Changing a nanobody against a WbqC-like family protein

The target is a WbqC-like family protein from Haliscomenobacter, possibly one domain of it: MNEATTALLTTQYCPPVQYFAKFLQYDTIWIEHLENYQKGSYRNRCHIAAANGLLRLSVPLVKGKNHQTPIWEVRIDYKTKWQAKQWEAISYAYGSAPYFEEYAAFLSPYLGGEKRYEFLCEYNAALLKIFLKLLNLRQEIHYTESYYFDPPPGVIDLRRSISPKVEMSSDPYFQPSPYLQVFGHKYSFLPNLSILDLLFCTGPQALFVLKESIHFSR

The starting nanobody, numbered sequentially along its chain: QVQLVESGGGLVQAGGSLRLSCAASGNIYVIDSMGWYRQTPGSQRELVATIGMDDIIFAGNTNYVDSVKGRFTISGDNAKNTVYLQMSSLKPEDTAVYYCNLHVSIVRRHKTYDYWGQGTQVTVSS

Folding the sequences together gives this model.
Amino acid sequence: MNEATTALLTTQYCPPVQYFAKFLQYDTIWIEHLENYQKGSYRNRCHIAAANGLLRLSVPLVKGKNHQTPIWEVRIDYKTKWQAKQWEAISYAYGSAPYFEEYAAFLSPYLGGEKRYEFLCEYNAALLKIFLKLLNLRQEIHYTESYYFDPPPGVIDLRRSISPKVEMSSDPYFQPSPYLQVFGHKYSFLPNLSILDLLFCTGPQALFVLKESIHFSR
Amino acid sequence: QVQLVESGGGLVQAGGSLRLSCAASGNIYVIDSMGWYRQTPGSQRELVATIGMDDIIFAGNTNYVDSVKGRFTISGDNAKNTVYLQMSSLKPEDTAVYYCNLHVSIVRRHKTYDYWGQGTQVTVSS
């Protein structure tokens, strides 16, 4: 039985549905702020459903010793017009989704490049605020001020649990509830994509789908 | 660096109207609110109106000082990081330098911070 009231998560770019399931499961969310950047993670990467299947979107980062760089110091690289290109890809993938036009109005200033952020953590935080509002999630968020090797009692450490390298089935409380996706006529349901997929495809029902995805099993 | 650019001030007769605007540019942190303050010589800066970022996006909570309620309307455009102050039924006591304010959360530093514009003069003649 899980008695924790607080989940310790990482900063993530357009996080997967699993990430937001934790906002319903726990009263308080801590976001790790003092870890070093970890390559190949949802910190700067998300997955969407495109015509040919899963598509990876990545926030480009200023080159250097990022594995030695605290996450709060990681900088976004603007040498390319990556935001415009990603928004084009998102628009192509979700242009026929039921709620794309409405929710795109809230998200396009952030995802399309009108708003630029020097630091990855600030960009992820700005987007997270919008996602939580659209999902009607009200859990308190605290960015850590000390690095915990082992977090204190009452805090469950999920810093390594939500990652493209970890099977979502290893999460005993998360079982994604399927919903209609844009390309469901071409391929089977793709679970645990970016929250963008859930929002654009289900709109006001996104919170219900999220609740259906949480199971307290034995 | 965040920069705030105000416009729309000037001279107007009592009973008239002005529309102030303020655009924020540069590296933008998580915005909590935008607003307008005013100051006359020898006085402290006074709050006029604020609007929360959620309220710019989703229409909601605005705050006004009592002396401007019903006469001034604050609004925003999230895509442009811009806030507006529509001022109507202007009175000589509204004469002041009007300053744009941007209140942000700097997540990387666990701090909040206020950015200020350089101000725009509003003069209401009797």

All structures and binding effects here are computed predictions, not measurements.

The first step changes D to N at position 54, in the binder's CDR2. Computed binding goes down sharply. D54 rests against the target's K133, whereas the variant has no reliably predicted pose. N is similar in size but neutral, so negative charge may matter beside this lysine.

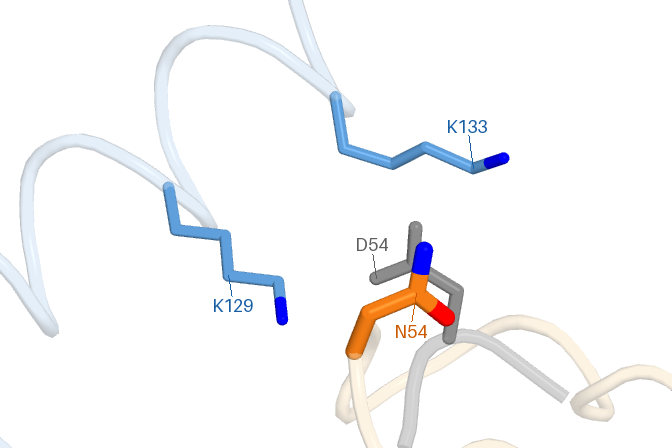
D54N laid onto the earlier pose near the target's K129 and K133, with the old side chain gray, the new one orange and target residues blue. Dashes in these pictures mark polar contacts in a single prediction; some don't hold up in repeat predictions, and the text doesn't count them.

The next step changes D to E at position 54, and computed binding goes up. The longer side chain only grazes the target's K133 but keeps the charge. Binder I57 gains packing on target I130, and the hydrogen bond to target H33 passes from the binder's V107 backbone to its H110. The benefit may lie in these adjustments. E54 is carried forward.

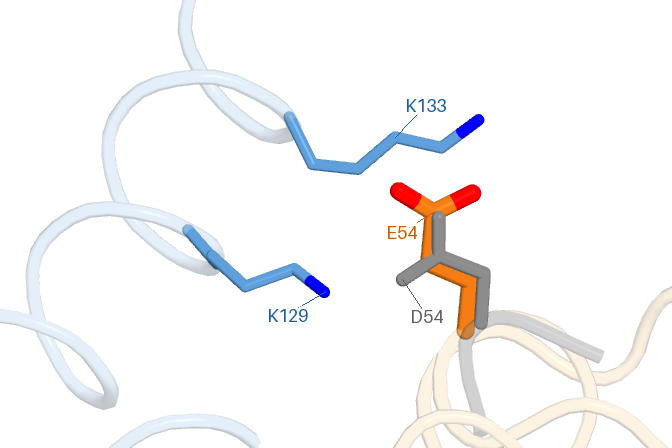
D54E with the target's K129 and K133.

Y to D at position 29 in CDR1, together with H to V at position 110 in CDR3, is computed to be strongly unfavorable. Binder Y29 only brushes target Y117 and E122, while H110 lies against target H33, Y143, T144 and E145 and hydrogen-bonds to H33 and the T144 backbone. The variant cannot be placed with confidence, and this step cannot separate the two changes.

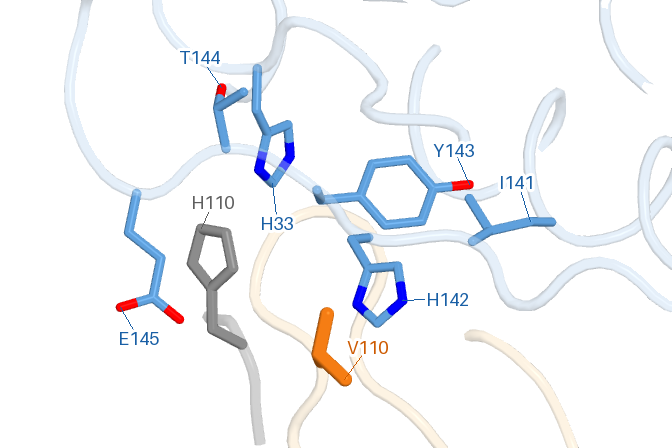
H110V laid onto the earlier pose, with the target's H33 and I141 through E145.

With H to V at position 110 alone, computed binding again goes far down and no dependable pose emerges. This change is therefore enough for a large loss. Valine's branched, nonpolar side chain cannot make histidine's hydrogen bonds and may fit this polar patch poorly.

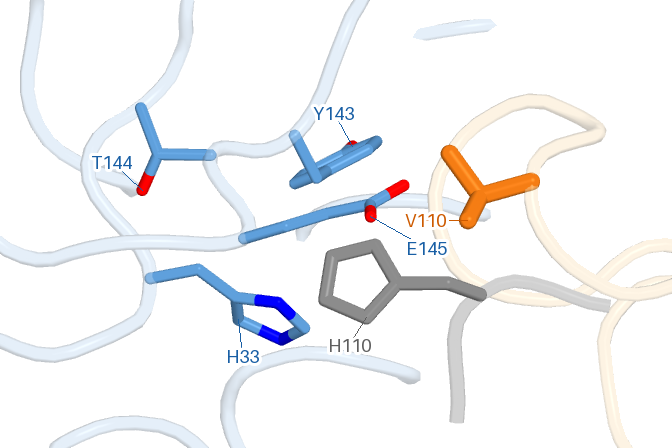
H110V laid onto the earlier pose, with the target's H33, Y143, T144 and E145.

Changing V to S at position 107, in CDR3, is computed to be very unfavorable. V107 sits against target E122, A125 and Y143, its backbone hydrogen-bonded to E122. With serine the pose is uncertain, probably because a small polar side chain cannot replace that nonpolar packing.

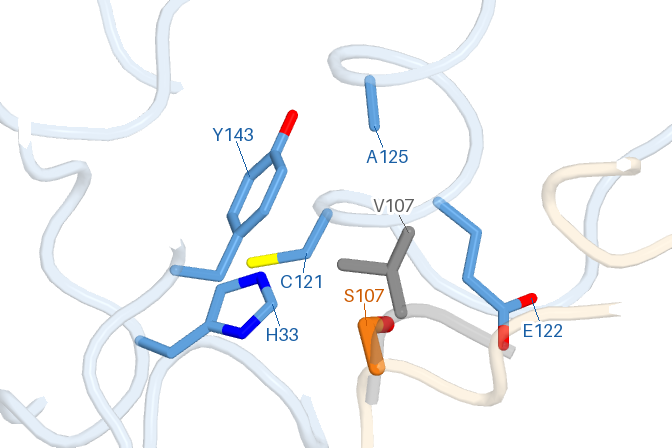
V107S with the target's H33, C121, E122, A125 and Y143.

Next comes I to V at position 28, in CDR1. Computed binding goes down steeply. I28 makes only glancing contact with target R116 and Y117, yet the variant has no trustworthy pose. The contacts do not explain so large an effect.

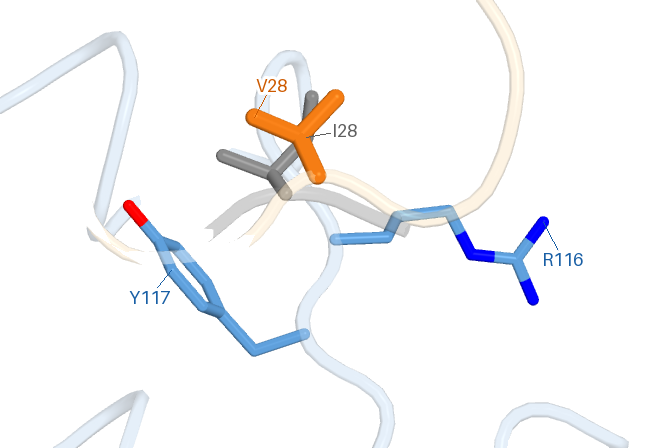
I28V with the target's R116 and Y117.

After F to V at position 58, in CDR2, computed binding goes down a long way. F58 lies on the target's helical residues F106, K133 and L134, and valine no longer reaches L134. Salt bridges form from binder E54 to target K129 and from binder D55 to target K133, and the binder's V107 backbone bonds to target H33, but these apparently cannot replace the ring.

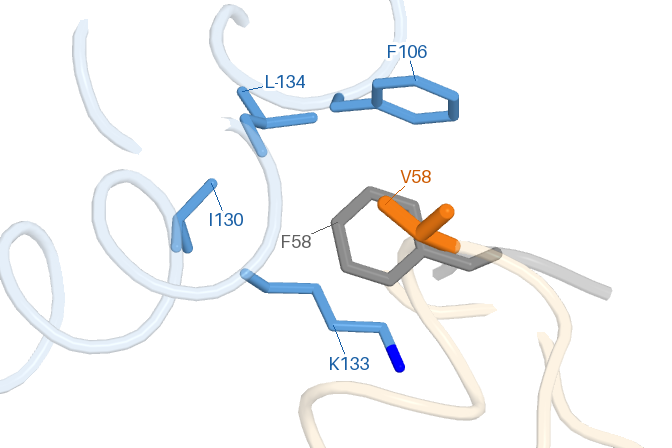
F58V with the target's F106, I130, K133 and L134.

F to L at position 58 is also computed to be highly unfavorable. The phenylalanine's contacts give way to an uncertain pose. Leucine is hydrophobic and larger than valine, which suggests that this patch needs the flat aromatic shape as well.

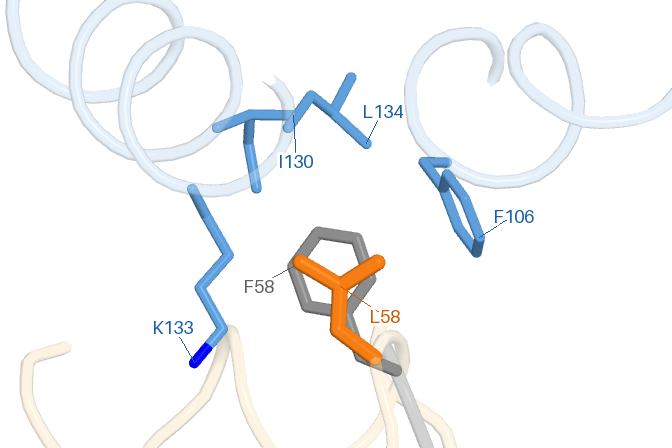
F58L with the target's F106, I130, K133 and L134.

The following step combines R to L at position 109 with Y to E at position 113, both in CDR3. Computed binding goes up substantially. Neither old residue has a lasting target contact. L109 now lightly touches target W72, and E113 still makes no persistent contact. The backbones of binder V107 and R108 gain hydrogen bonds to target H33, while binder H110 loses its own. The loop may settle better, or its more negative charge may help, but neither change can be credited alone. Both are carried forward.

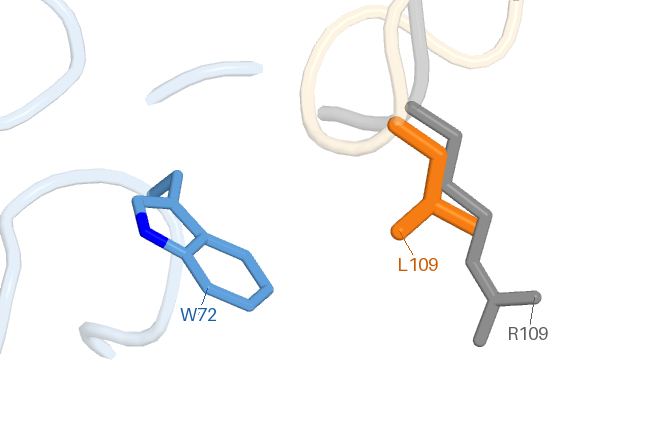
R109L with the target's W72.

With V to I at position 107 and H to G at position 110, computed binding stays about level. I107 keeps the backbone bond to target H33 and the packing on A125 and Y143, and also engages E122. G110 gives up the histidine's contacts. In CDR1, binder V30 shifts from target A125 to E122, and I28 loses its packing on target Y117. Isoleucine may offset the missing histidine, or H110 may be dispensable in this version of the loop. Neither change is kept.

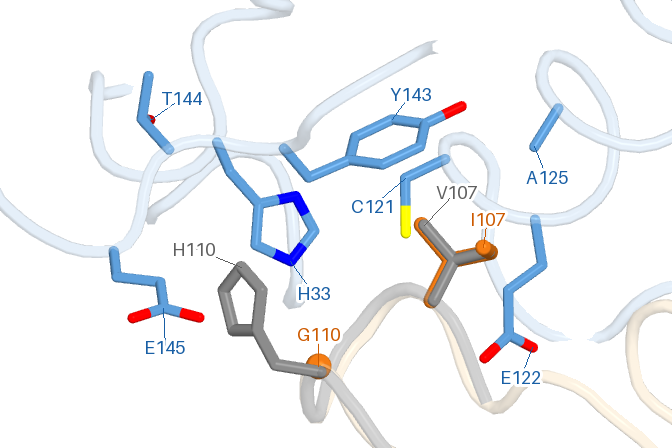
V107I and H110G with the target's H33, C121, E122, A125, Y143, T144 and E145.

R to D at position 108, in CDR3, sends computed binding far down. R108 stretches along target W72, F119 and E122, with backbone hydrogen bonds to H33 and E122. The variant has no convincing pose. Aspartate probably falls short of the aromatic rings and brings a repelling charge near E122.

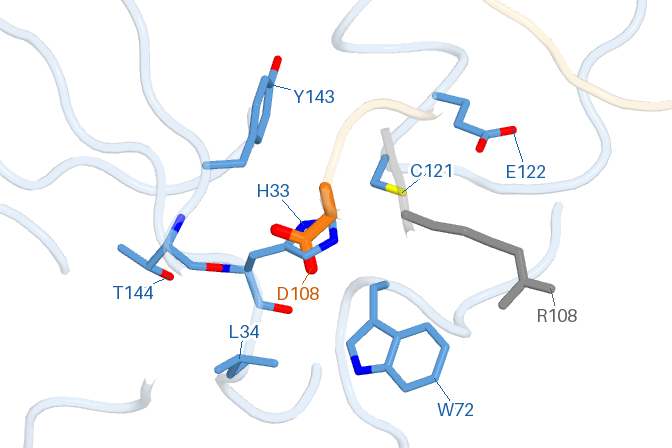
R108D laid onto the earlier pose, with the target's H33, L34, W72, C121, E122, Y143 and T144.

I to T at position 28 is computed to be favorable. In the best design so far, I28 rests on target Y117. Threonine instead hydrogen-bonds to the backbone of target E118, a bond that plausibly suits this loop better than nonpolar contact does. Binder R108 loses its packing on target E122. T28 is carried forward.

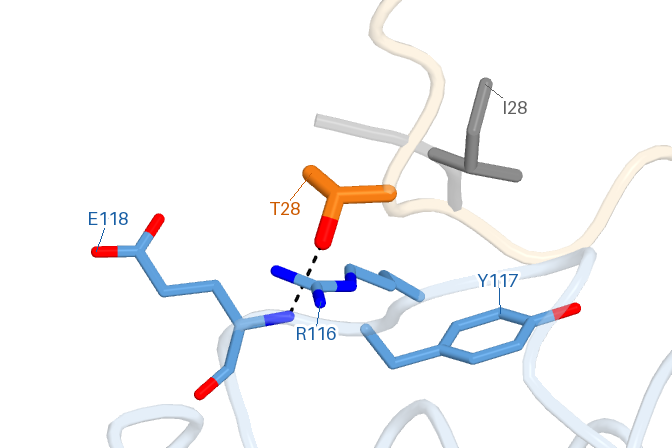
I28T with the target's R116, Y117 and E118.

Then T to G at position 28 is paired with E to D at position 54, and computed binding goes down markedly. G28 loses the bond to target E118 and only skims R116, Y117 and E122. D54 gains packing and a salt bridge with target K133. Binder N27 meets target R116, but binder V30 leaves target A125 and binder I57 leaves target Y110. Both changes may contribute, since one removes a hydrogen bond and the other reverses an earlier gain.

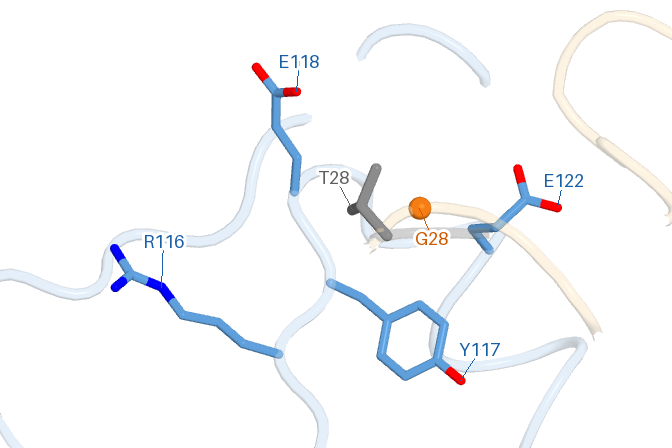
T28G with the target's R116, Y117, E118 and E122.

For T to V at position 28, computed binding goes down. Valine has threonine's shape without its hydroxyl, and the bond to target E118 disappears with no stable contact replacing it. Binder V30 loses target A125, while binder R108 regains packing on target E122. The comparison points to the hydroxyl as the source of threonine's advantage.

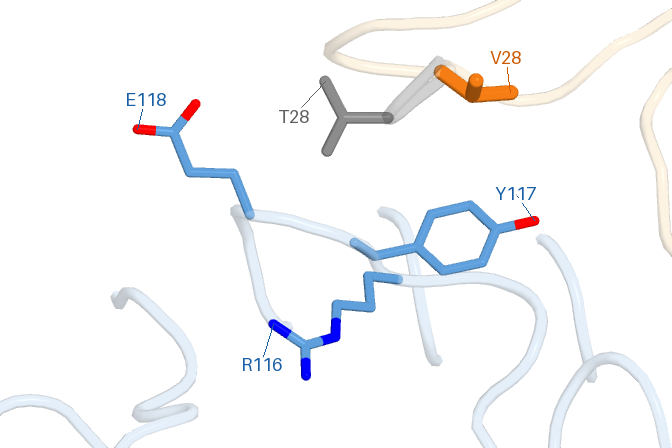
T28V with the target's R116, Y117 and E118.

V to K at position 30 in CDR1, with H to Y at position 110, is computed to be strongly unfavorable. Binder V30 fits against target A125 and A126, and H110 against target H33, Y143 and E145, with a bond to the T144 backbone. The variant's pose is unresolved. A long charged lysine may not suit the alanines, and tyrosine may be too bulky, but their effects cannot be separated.

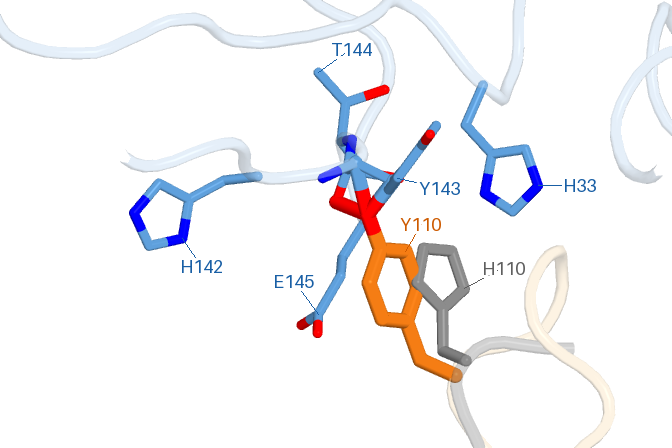
H110Y with the target's H33 and H142 through E145.

Changing F to Y at position 58 takes computed binding down heavily. Tyrosine keeps contact with target K133 but loses F106 and L134. The binder's I31 backbone gains a bond to target K129, and its R108 gains packing on C121 and E122, but binder T28 and N78 lose hydrogen bonds to target E118 and K115, respectively. The added hydroxyl seems to fit the nonpolar patch badly, shifting the wider interface.

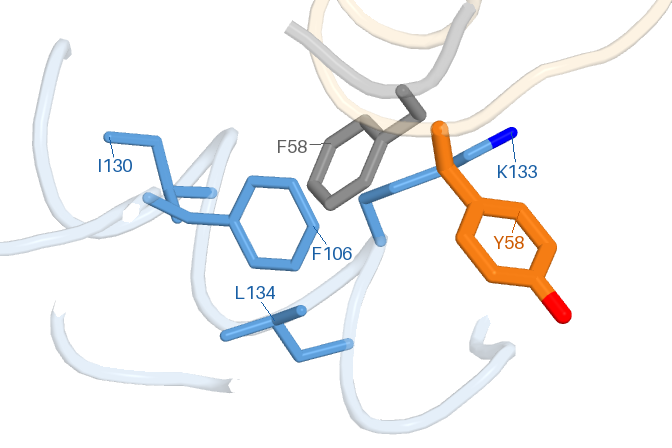
F58Y with the target's F106, I130, K133 and L134.

The best design overall carries I28T, D54E, R109L and Y113E. It has a confidently predicted interface, and its computed binding is far above the start: QVQLVESGGGLVQAGGSLRLSCAASGNTYVIDSMGWYRQTPGSQRELVATIGMEDIIFAGNTNYVDSVKGRFTISGDNAKNTVYLQMSSLKPEDTAVYYCNLHVSIVRLHKTEDYWGQGTQVTVSS

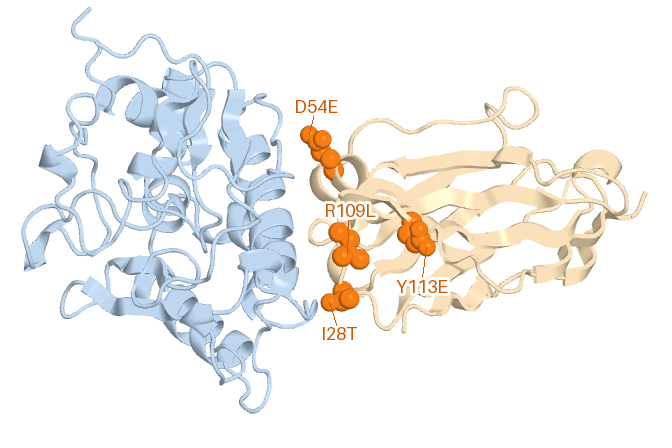
The final complex, with the target pale blue, the binder pale orange and side chains that differ from the start as orange spheres.

Against this target, the predictions favor phenylalanine at binder position 58, on target F106, K133 and L134, and an acid at 54, preferably glutamate. In CDR1 they favor threonine at 28, bonding to the target's E118 backbone. In CDR3 they favor a branched hydrophobic residue at 107 against target A125 and Y143, arginine at 108 along target W72 and F119, and L109 with E113 as a pair. Histidine suits 110, though glycine is tolerated alongside I107.

Other binder contacts in the final model are never tested individually: V30 on target A125 and A126, D32 in a salt bridge with target K129, I57 on target F106, Y110 and I130, and framework residues N78, A79 and N81 against target P109, Y110 and K115.

The predictions disfavor valine at binder positions 28 and 110, asparagine at 54, serine at 107, aspartate at 108, and valine, leucine or tyrosine at 58. New salt bridges to the target's lysines do not rescue computed binding in variants that lose packing elsewhere.